User: The target is proteasome assembly chaperone 3 from Chironomidae. Its site is a face of beta strands with adjoining loops, and the binder is a nanobody.

Target sequence: MPTNNEAFEYLEAFEISGEHTEFVVQKFQNRTLIIITQFNKIGNFYTVKNQVFNDQNALASRSTQIFDIQQKFGPQSIEIEGAVRYLMNFIDTSHEILISLSLKNPEEIEKEILDKIKDVLTKISVLMK

Starting nanobody: QVQLQESGGGLVQPGGSLRLSCAASGRFSEILLMSWFRQAPGKEREFVAVATMDGDVAFYADSVQGRFTVSRDDAKNTVYLQMNSLKPEDTAVYYCAILARNDDKRLALYWGQGTQVTVSS

Modelled complex:
């Protein structure tokens, strides 16, 4: 049965450092879809899996979370992949993530822009709970 | 308003093939993304495939990888799901969805009504 806005869905637009930026988040049983675009297109997609490594030391048992990020399409970009890796720390990754980060200036990502995107994702993560 | 119409479902034997279509009509300026998802009886919805209108497939579910293929016809605003080597576990209602820009220049999600696929001896 199709639903409009009955599963968790988030669609909003913001001005982020003068750029019209649109966010789309949709949660499904097997994936969470995240789309962030500043130029009305989908320029890339990445899959993100949360990998958990346990320390075998009996006196200190702790998990280290590492994201496995695989690019599915789009130009290779160390900058965008690094931004994706940074942003995944601020949203619930219990589901595998399918994310597009389609920025207008992907070769030179200003920290202010990235921090504002982080703030929106943090808000969305709270709403999903 | 955007309307989506799925077609091509039916009853098929294990190992068989079906081709689903999803045609978009109505008032919209751009489609950014098309996806297929499915819902089996008593189960929650799951993504099957996600693709751009440029034809890049961002995702196939592990359970269908290598058996299902997305294609499109831009002139008809239609996306297809070719399903080969079908298994009883593929039995579900299949839905298409699009992320498109409407007349108000806002992104919106639109859903089809679904088409039944039944894989049984």
């Amino acid at each position: 049965m199709p639903t409009n806005n009955e599963a968790f869905e988030y669609l909003e637009a913001f001005e982020i450092s003068g750029e019209h930026t649109e966010f789309v988040v949709q949660k499904f049983q097997n994936r969470t879809l995240i789309i962030i675009t500043q130029f009305n297109k989908i320029g890339n997609f990445y899959t993100v899996k949360n990998q958990v490594f346990n320390d075998q030391n009996a006196l200190a048992s702790r998990s280290t979370q590492i994201f496995d990020i695989q690019q599915k399409f789009g130009p290779q970009s160390i900058e965008i992949e690094g931004a994706v890796r940074y942003l995944m720390n601020f949203i619930d990754t219990s589901h595998e993530i399918l994310i597009s980060l389609s920025l207008k200036n992907p070769e030179e990502i200003e920290k202010e822009i990235l921090d504002k995107i982080k703030d929106v994702l943090t808000k969305i993560s709270v709403l999903m709970k | 308003q955007v309307q989506l119409q799925e077609s091509g479902g039916g009853l098929v034997q294990p190992g068989g093939s079906l081709r689903l279509s999803c045609a978009a009509s109505g008032r919209f300026s751009e489609i950014l993304l098309m996806s297929w998802f499915r819902q089996a009886p008593g189960k929650e919805r799951e993504f099957v495939a996600v693709a751009t209108m440029d034809g890049d497939v961002a995702f196939y579910a592990d359970s269908v990888q290598g058996r299902f293929t997305v294609s499109r016809d831009d002139a008809k605003n239609t996306v297809y799901l070719q399903m080969n080597s079908l298994k009883p576990e593929d039995t579900a209602v299949y839905y298409c969805a699009i992320l498109a820009r409407n007349d108000d220049k806002r992104l919106a999600l639109y859903w089809g009504q679904g088409t039944q696929v039944t894989v049984s001896s």

How are the mutants judged?

Model: Each is built on the best design so far, the baseline, and compared with it. All structures and binding outcomes here are computed predictions, not assay results. Numbering runs sequentially along each chain, without an antibody scheme.

User: Would phenylalanine in place of Leu33, in CDR1, likely compromise the binder's hold on the target?

Model: Yes, the predicted hold is far weaker. Binder Leu33 rests against target Phe45, whereas the ring meets target Ile35 and Ile42, and the pose shifts. The larger side chain may not fit the original arrangement.

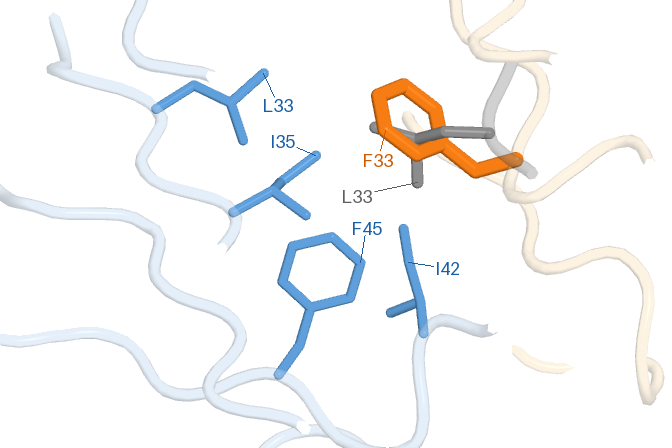
Phenylalanine in place of binder Leu33, with the old side chain gray, the new one orange, and target Leu33, Ile35, Ile42 and Phe45 blue. Only one of the repeated predictions is pictured each time, with dashes for its possible hydrogen bonds; the text follows the consensus of the predictions, so the two can differ.

User: Is arginine in place of binder Leu33 likely to harm binding?

Model: Yes, it is predicted to be very harmful. Where leucine meets target Phe45, arginine leaves the binder without a reliable placement. A charge probably suits this hydrophobic patch poorly.

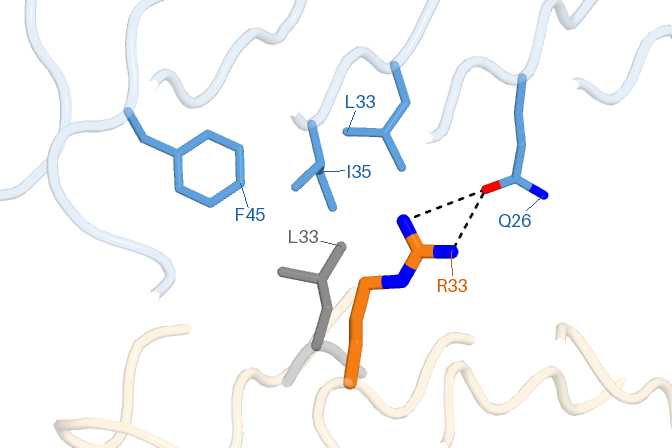
Arginine in place of binder Leu33, with target Gln26, Leu33, Ile35 and Phe45.

User: Any expected binding penalty from proline in place of Ala108, in CDR3?

Model: Yes, a large predicted penalty. Both residues only graze target Leu11, though neighboring binder Leu109 loses contact with target Glu9. The contacts explain little; proline may restrict the backbone unfavorably.

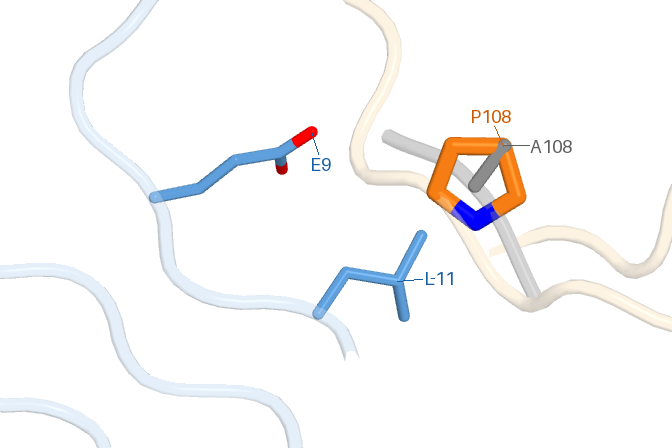
Proline in place of binder Ala108, with target Glu9 and Leu11.

User: Would alanine in place of CDR1 Leu32, with serine in place of CDR2 Thr52, likely compromise the hold?

Model: Yes, the modelled hold loosens. Leucine lies against target Lys41 and Ile42, while alanine hardly reaches the surface. Serine keeps threonine's contact with target Phe73. Lost packing is a plausible cause, but neither mutation is tested alone.

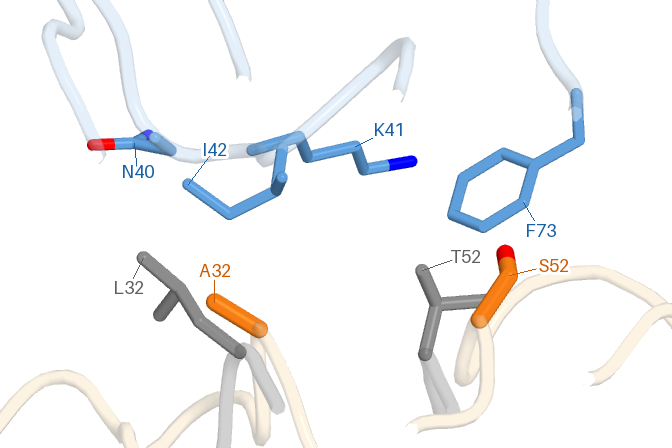
Alanine and serine in place of binder Leu32 and Thr52, with target Asn40, Lys41, Ile42 and Phe73.

User: Is proline in place of CDR2 Gly55, with leucine in place of CDR3 Ala108, likely to be harmful?

Model: No, it is predicted to help, and both mutations enter the baseline. Glycine has no lasting contact, whereas proline sits against target Phe73, perhaps also steadying the loop. Leucine, like alanine, only brushes target Leu11. Elsewhere, binder Arg45 gains a hydrogen bond to the backbone of target Lys27, and binder Leu33 leaves target Phe45. The gain belongs to the pair.

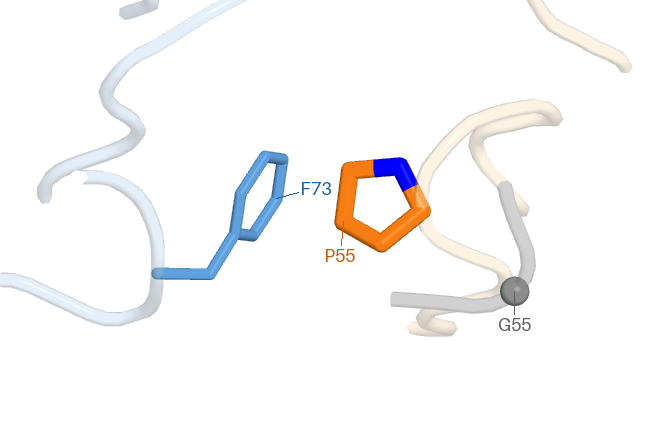
Proline in place of binder Gly55, with target Phe73.

User: Any expected penalty from leucine in place of CDR2 Thr52, plus asparagine in place of Arg101 and lysine in place of Leu109 in CDR3?

Model: None; the prediction is a bonus, and all three carry forward. Leucine keeps threonine's contacts with target Phe45 and Phe73, offering those rings a more hydrophobic partner. Asparagine gives up arginine's salt bridge to target Glu22 but still hydrogen-bonds to the backbone of target Asn40. Lysine trades contact with target Leu11 for a salt bridge to target Glu9. Binder Glu30 also pairs with target Lys41. The individual contributions cannot be separated.

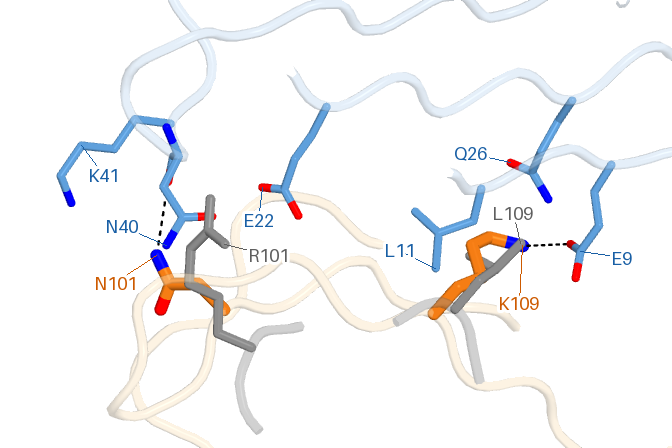
Lysine and asparagine in place of binder Leu109 and Arg101, with target Glu9, Glu22, Gln26 and Asn40.

User: Would the binder's hold likely suffer with phenylalanine in place of Leu52, plus glycine in place of Leu99 and glutamate in place of Leu107 in CDR3?

Model: Yes, the predicted hold suffers badly. The pose shifts, and phenylalanine reaches target Ile35 and Ile42 while losing Phe73. Glycine gives up leucine's contact with target Val24. Glutamate loses a backbone hydrogen bond to target Glu22 and brings a like charge near it. Both repulsion and lost packing may contribute.

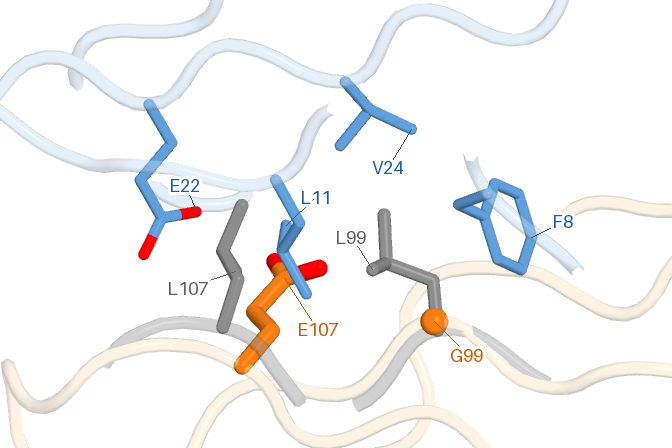
Glutamate and glycine in place of binder Leu107 and Leu99, with the old binder laid onto the new pose beside target Phe8, Leu11, Glu22 and Val24.

User: Is tyrosine in place of binder Leu108 likely to harm binding?

Model: No, it is predicted to be neutral, so leucine stays. Leucine has no persistent contact in this baseline, and tyrosine only skims target Leu11, suggesting a peripheral side chain.

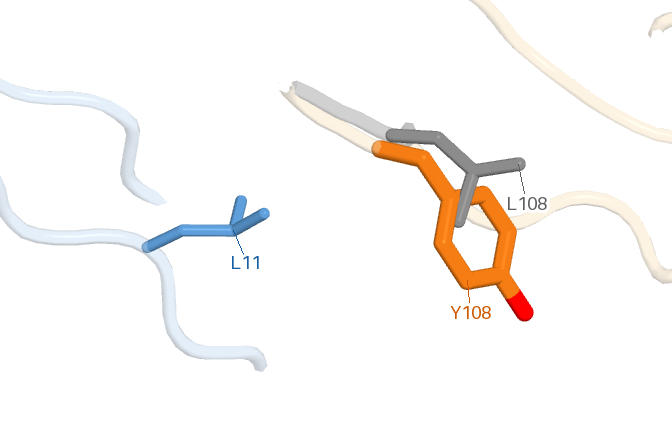
Tyrosine in place of binder Leu108, with target Leu11.

User: Any expected penalty from aspartate in place of binder Leu32, serine in place of Asn101 and isoleucine in place of Leu107?

Model: Yes, a penalty is predicted. Aspartate loses leucine's packing against target Ile42. Serine keeps the hydrogen bond to target Asn40 but no longer nestles against it. Isoleucine loses target Glu22 and Asn40, scarcely reaching Leu11. Any of these losses could matter.

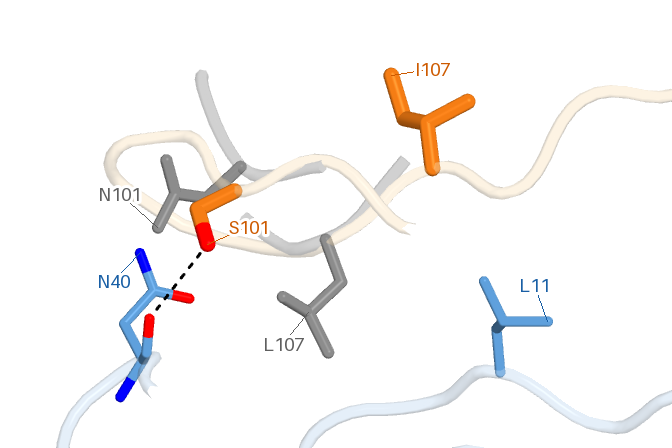
Isoleucine and serine in place of binder Leu107 and Asn101, with the old binder laid onto the new pose beside target Leu11 and Asn40.

User: Would glutamate in place of CDR2 Asp54, with isoleucine in place of CDR3 Leu107, likely compromise the hold?

Model: Yes, the computed hold weakens. Aspartate grazes target Phe73, and glutamate finds no steady partner. Isoleucine keeps the backbone hydrogen bond to target Glu22 but exchanges target Asn40 for Val24. Binder Phe37 and Arg45 also lose target Phe8, so the cost may be spread across the interface.

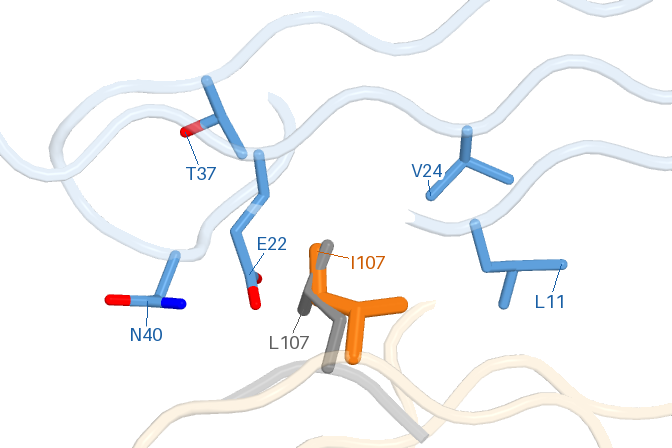
Isoleucine in place of binder Leu107, with target Glu22, Val24 and Asn40.

User: Is alanine in place of CDR2 Phe59 likely to be harmful, together with threonine in place of binder Asn101 and phenylalanine in place of Leu107?

Model: Yes, the predicted harm is large. Binder Phe59 spans target Phe45, Lys72 and Leu98, while alanine hardly reaches the last. Threonine loses asparagine's hydrogen bond to target Asn40. The new phenylalanine adds target Val24 and Thr37 but loses the backbone bond to Glu22. Its extra packing apparently cannot offset the losses.

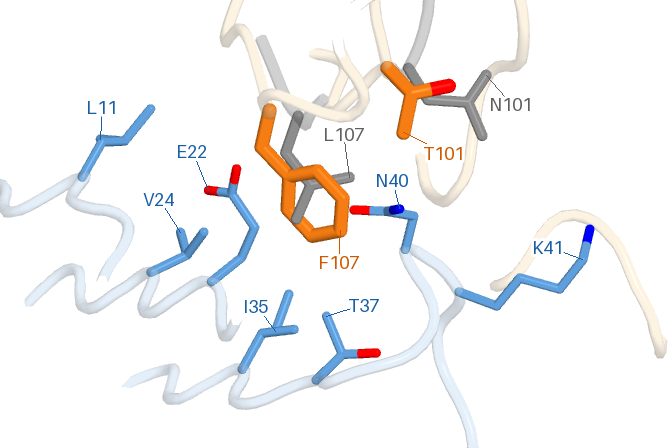
Phenylalanine and threonine in place of binder Leu107 and Asn101, with target Glu22, Val24, Thr37 and Asn40.

User: Any expected penalty from arginine in place of binder Leu32, leucine in place of Pro55 and threonine in place of CDR3 Arg106?

Model: Yes, a modelled penalty. Arginine adds target Asn40 and Lys41 to the existing Ile42 contact, and leucine extends from target Phe73 to Gly43 and Asn44. Binder position 106 makes little contact either way. However, binder Glu30 loses its salt bridge to target Lys41, possibly disturbed by the new positive charge.

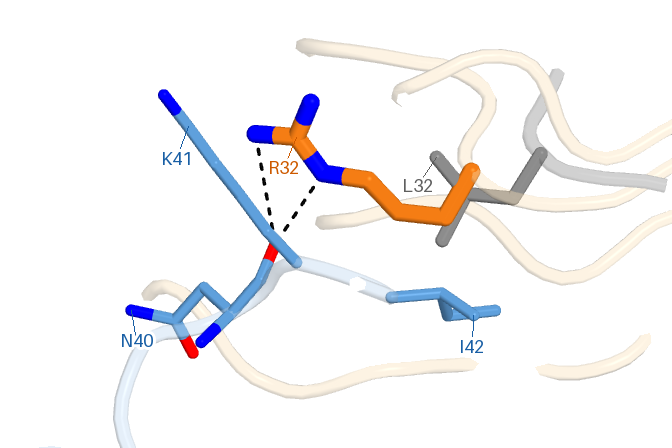
Arginine in place of binder Leu32, with target Asn40, Lys41 and Ile42.

User: Would leucine in place of binder Phe59, with proline in place of Asn101, likely compromise the hold?

Model: Unlikely; the predicted hold stays about the same, and the baseline stands. Leucine retains target Phe45 and Lys72 but loses Leu98. Proline cannot donate asparagine's hydrogen bond to target Asn40. New packing by binder Leu32 and Leu52 may compensate.

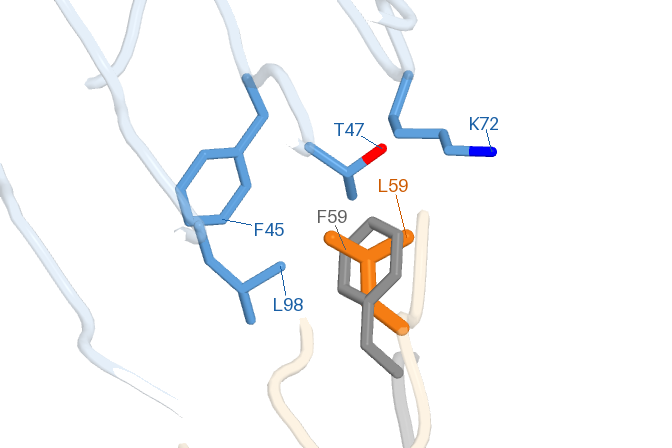
Leucine in place of binder Phe59, with target Phe45, Thr47, Lys72 and Leu98.

User: Is tyrosine in place of binder Leu33, with arginine in place of both CDR1 Ser35 and CDR2 Leu52, likely to be harmful?

Model: Yes, severely so in the prediction. In the baseline, these leucines meet target Ile42, Phe45 and Phe73, and the serine brushes target Gln26. The mutant has no dependable pose, so its contacts are unknown. Bulk and charge probably disrupt the hydrophobic fit.

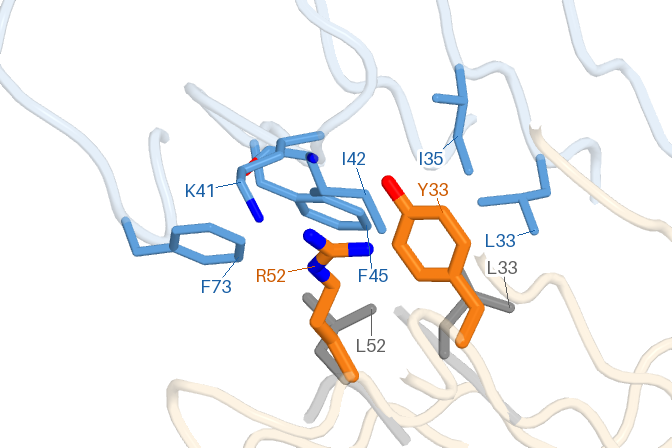
Arginine and tyrosine in place of binder Leu52 and Leu33, laid onto the baseline pose beside target Ile35, Ile42, Phe45 and Phe73.

User: Any expected penalty from arginine in place of binder Leu33, tyrosine in place of Leu52 and lysine in place of Leu99?

Model: Yes, a heavy computed penalty. The three leucines cover target Ile42, Phe45, Phe73 and Val24, whereas the mutant cannot be placed with confidence. The same arginine alone has that effect on the starting design, so it may be enough here.

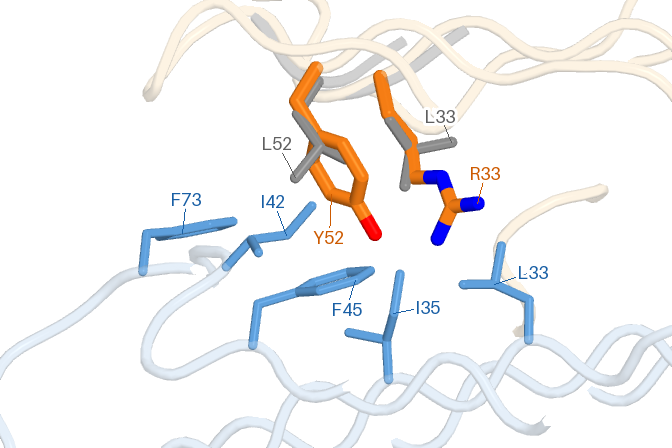
Tyrosine and arginine in place of binder Leu52 and Leu33, laid onto the baseline pose beside target Ile35, Ile42, Phe45 and Phe73.

User: Would tyrosine in place of binder Asn101, with phenylalanine in place of Leu107, likely compromise the hold?

Model: Yes, the predicted hold is much weaker. Tyrosine still hydrogen-bonds to target Asn40, but no longer to its backbone. Phenylalanine again gains target Val24 and Thr37 while losing the backbone bond to Glu22. Two large rings may crowd this part of CDR3.

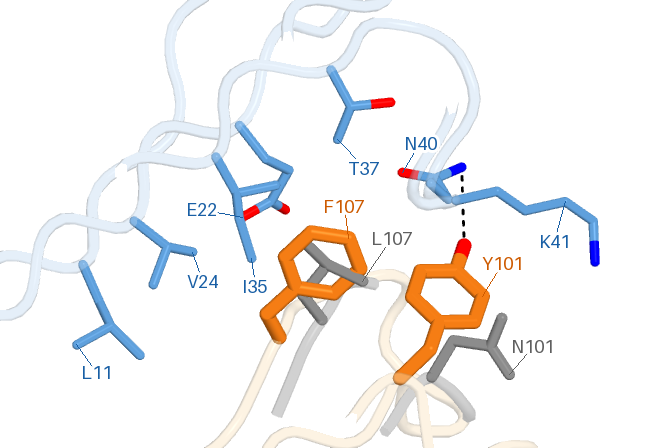
Phenylalanine and tyrosine in place of binder Leu107 and Asn101, with target Glu22, Val24, Thr37 and Asn40.

User: Is isoleucine in place of binder Leu52 likely to harm binding?

Model: No, it is predicted to be beneficial, and it joins the baseline. Both isomers lie against target Phe45 and Phe73, so the contacts do not explain the gain. Branching nearer the backbone may fit those rings better.

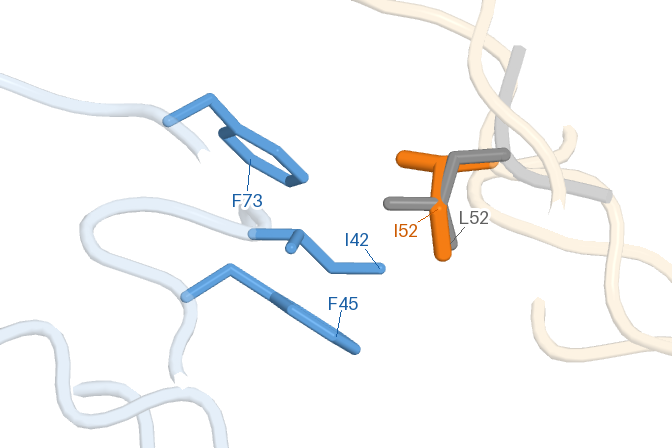
Isoleucine in place of binder Leu52, with target Ile42, Phe45 and Phe73.

User: Any expected penalty from valine in place of binder Leu33?

Model: Yes, a large one is predicted. Leucine now nestles against target Leu33, Ile35 and Ile42, while valine only grazes the last two. Binder Arg45 and Phe47 also lose hydrogen bonds to target Gln29 and Asn30. Valine seems too short for this patch.

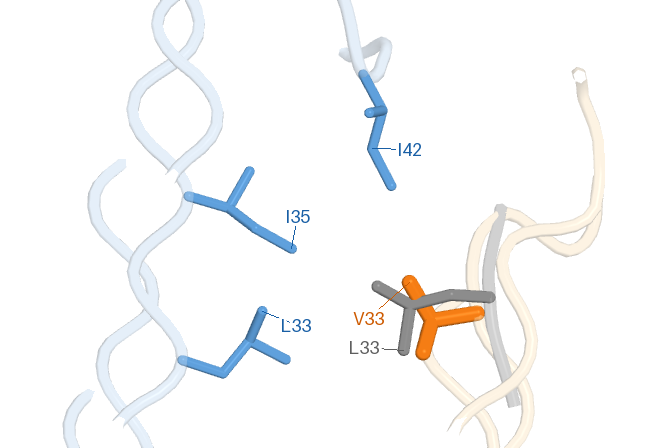
Valine in place of binder Leu33, with target Leu33, Ile35 and Ile42.

User: Which design comes out best overall?

Model: The one with isoleucine in place of Thr52, proline in place of Gly55, asparagine in place of Arg101, leucine in place of Ala108 and lysine in place of Leu109. It is predicted to bind far better than the starting nanobody, with a confidently modelled interface.

Final sequence: QVQLQESGGGLVQPGGSLRLSCAASGRFSEILLMSWFRQAPGKEREFVAVAIMDPDVAFYADSVQGRFTVSRDDAKNTVYLQMNSLKPEDTAVYYCAILANNDDKRLLKYWGQGTQVTVSS

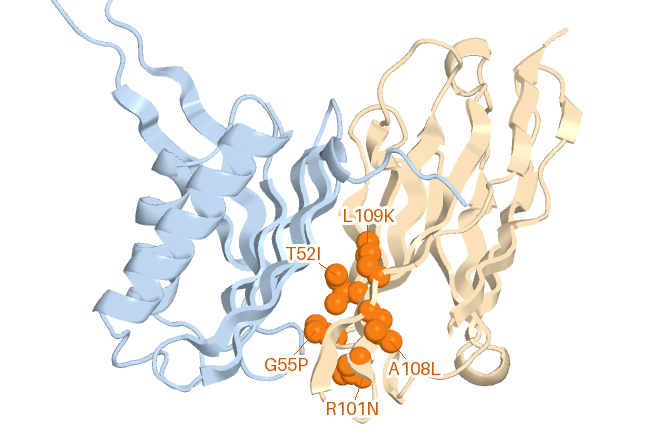
The whole final complex, with the target pale blue, the binder pale orange and side chains that differ from the start as orange spheres.

User: What does this target want from a binder?

Model: The predictions favor closely sized hydrophobic side chains over the strands. The clearest cases are binder Leu33 against target Leu33, Ile35 and Ile42, and binder Ile52 against target Phe45 and Phe73. Binder Leu32, Pro55, Phe59 and Leu99 extend that packing, though their evidence comes from combined mutations, and leucine at 59 is tolerated in one pairing. Framework Phe37, Arg45 and Phe47, never mutated, cover target Phe28.

Around that core, the favored design makes polar links: binder Glu30 to target Lys41, binder Asn101 to target Asn40, and the backbone of binder Leu107 to target Glu22. Binder Lys109 lies against target Glu9 and hydrogen-bonds to target Gln26.

The predictions disfavor a ring, a positive charge or a shorter chain at binder position 33, and proline at 108. Combinations that replace binder Leu32, Leu99 or Leu107 also fare worse, even when they add contacts.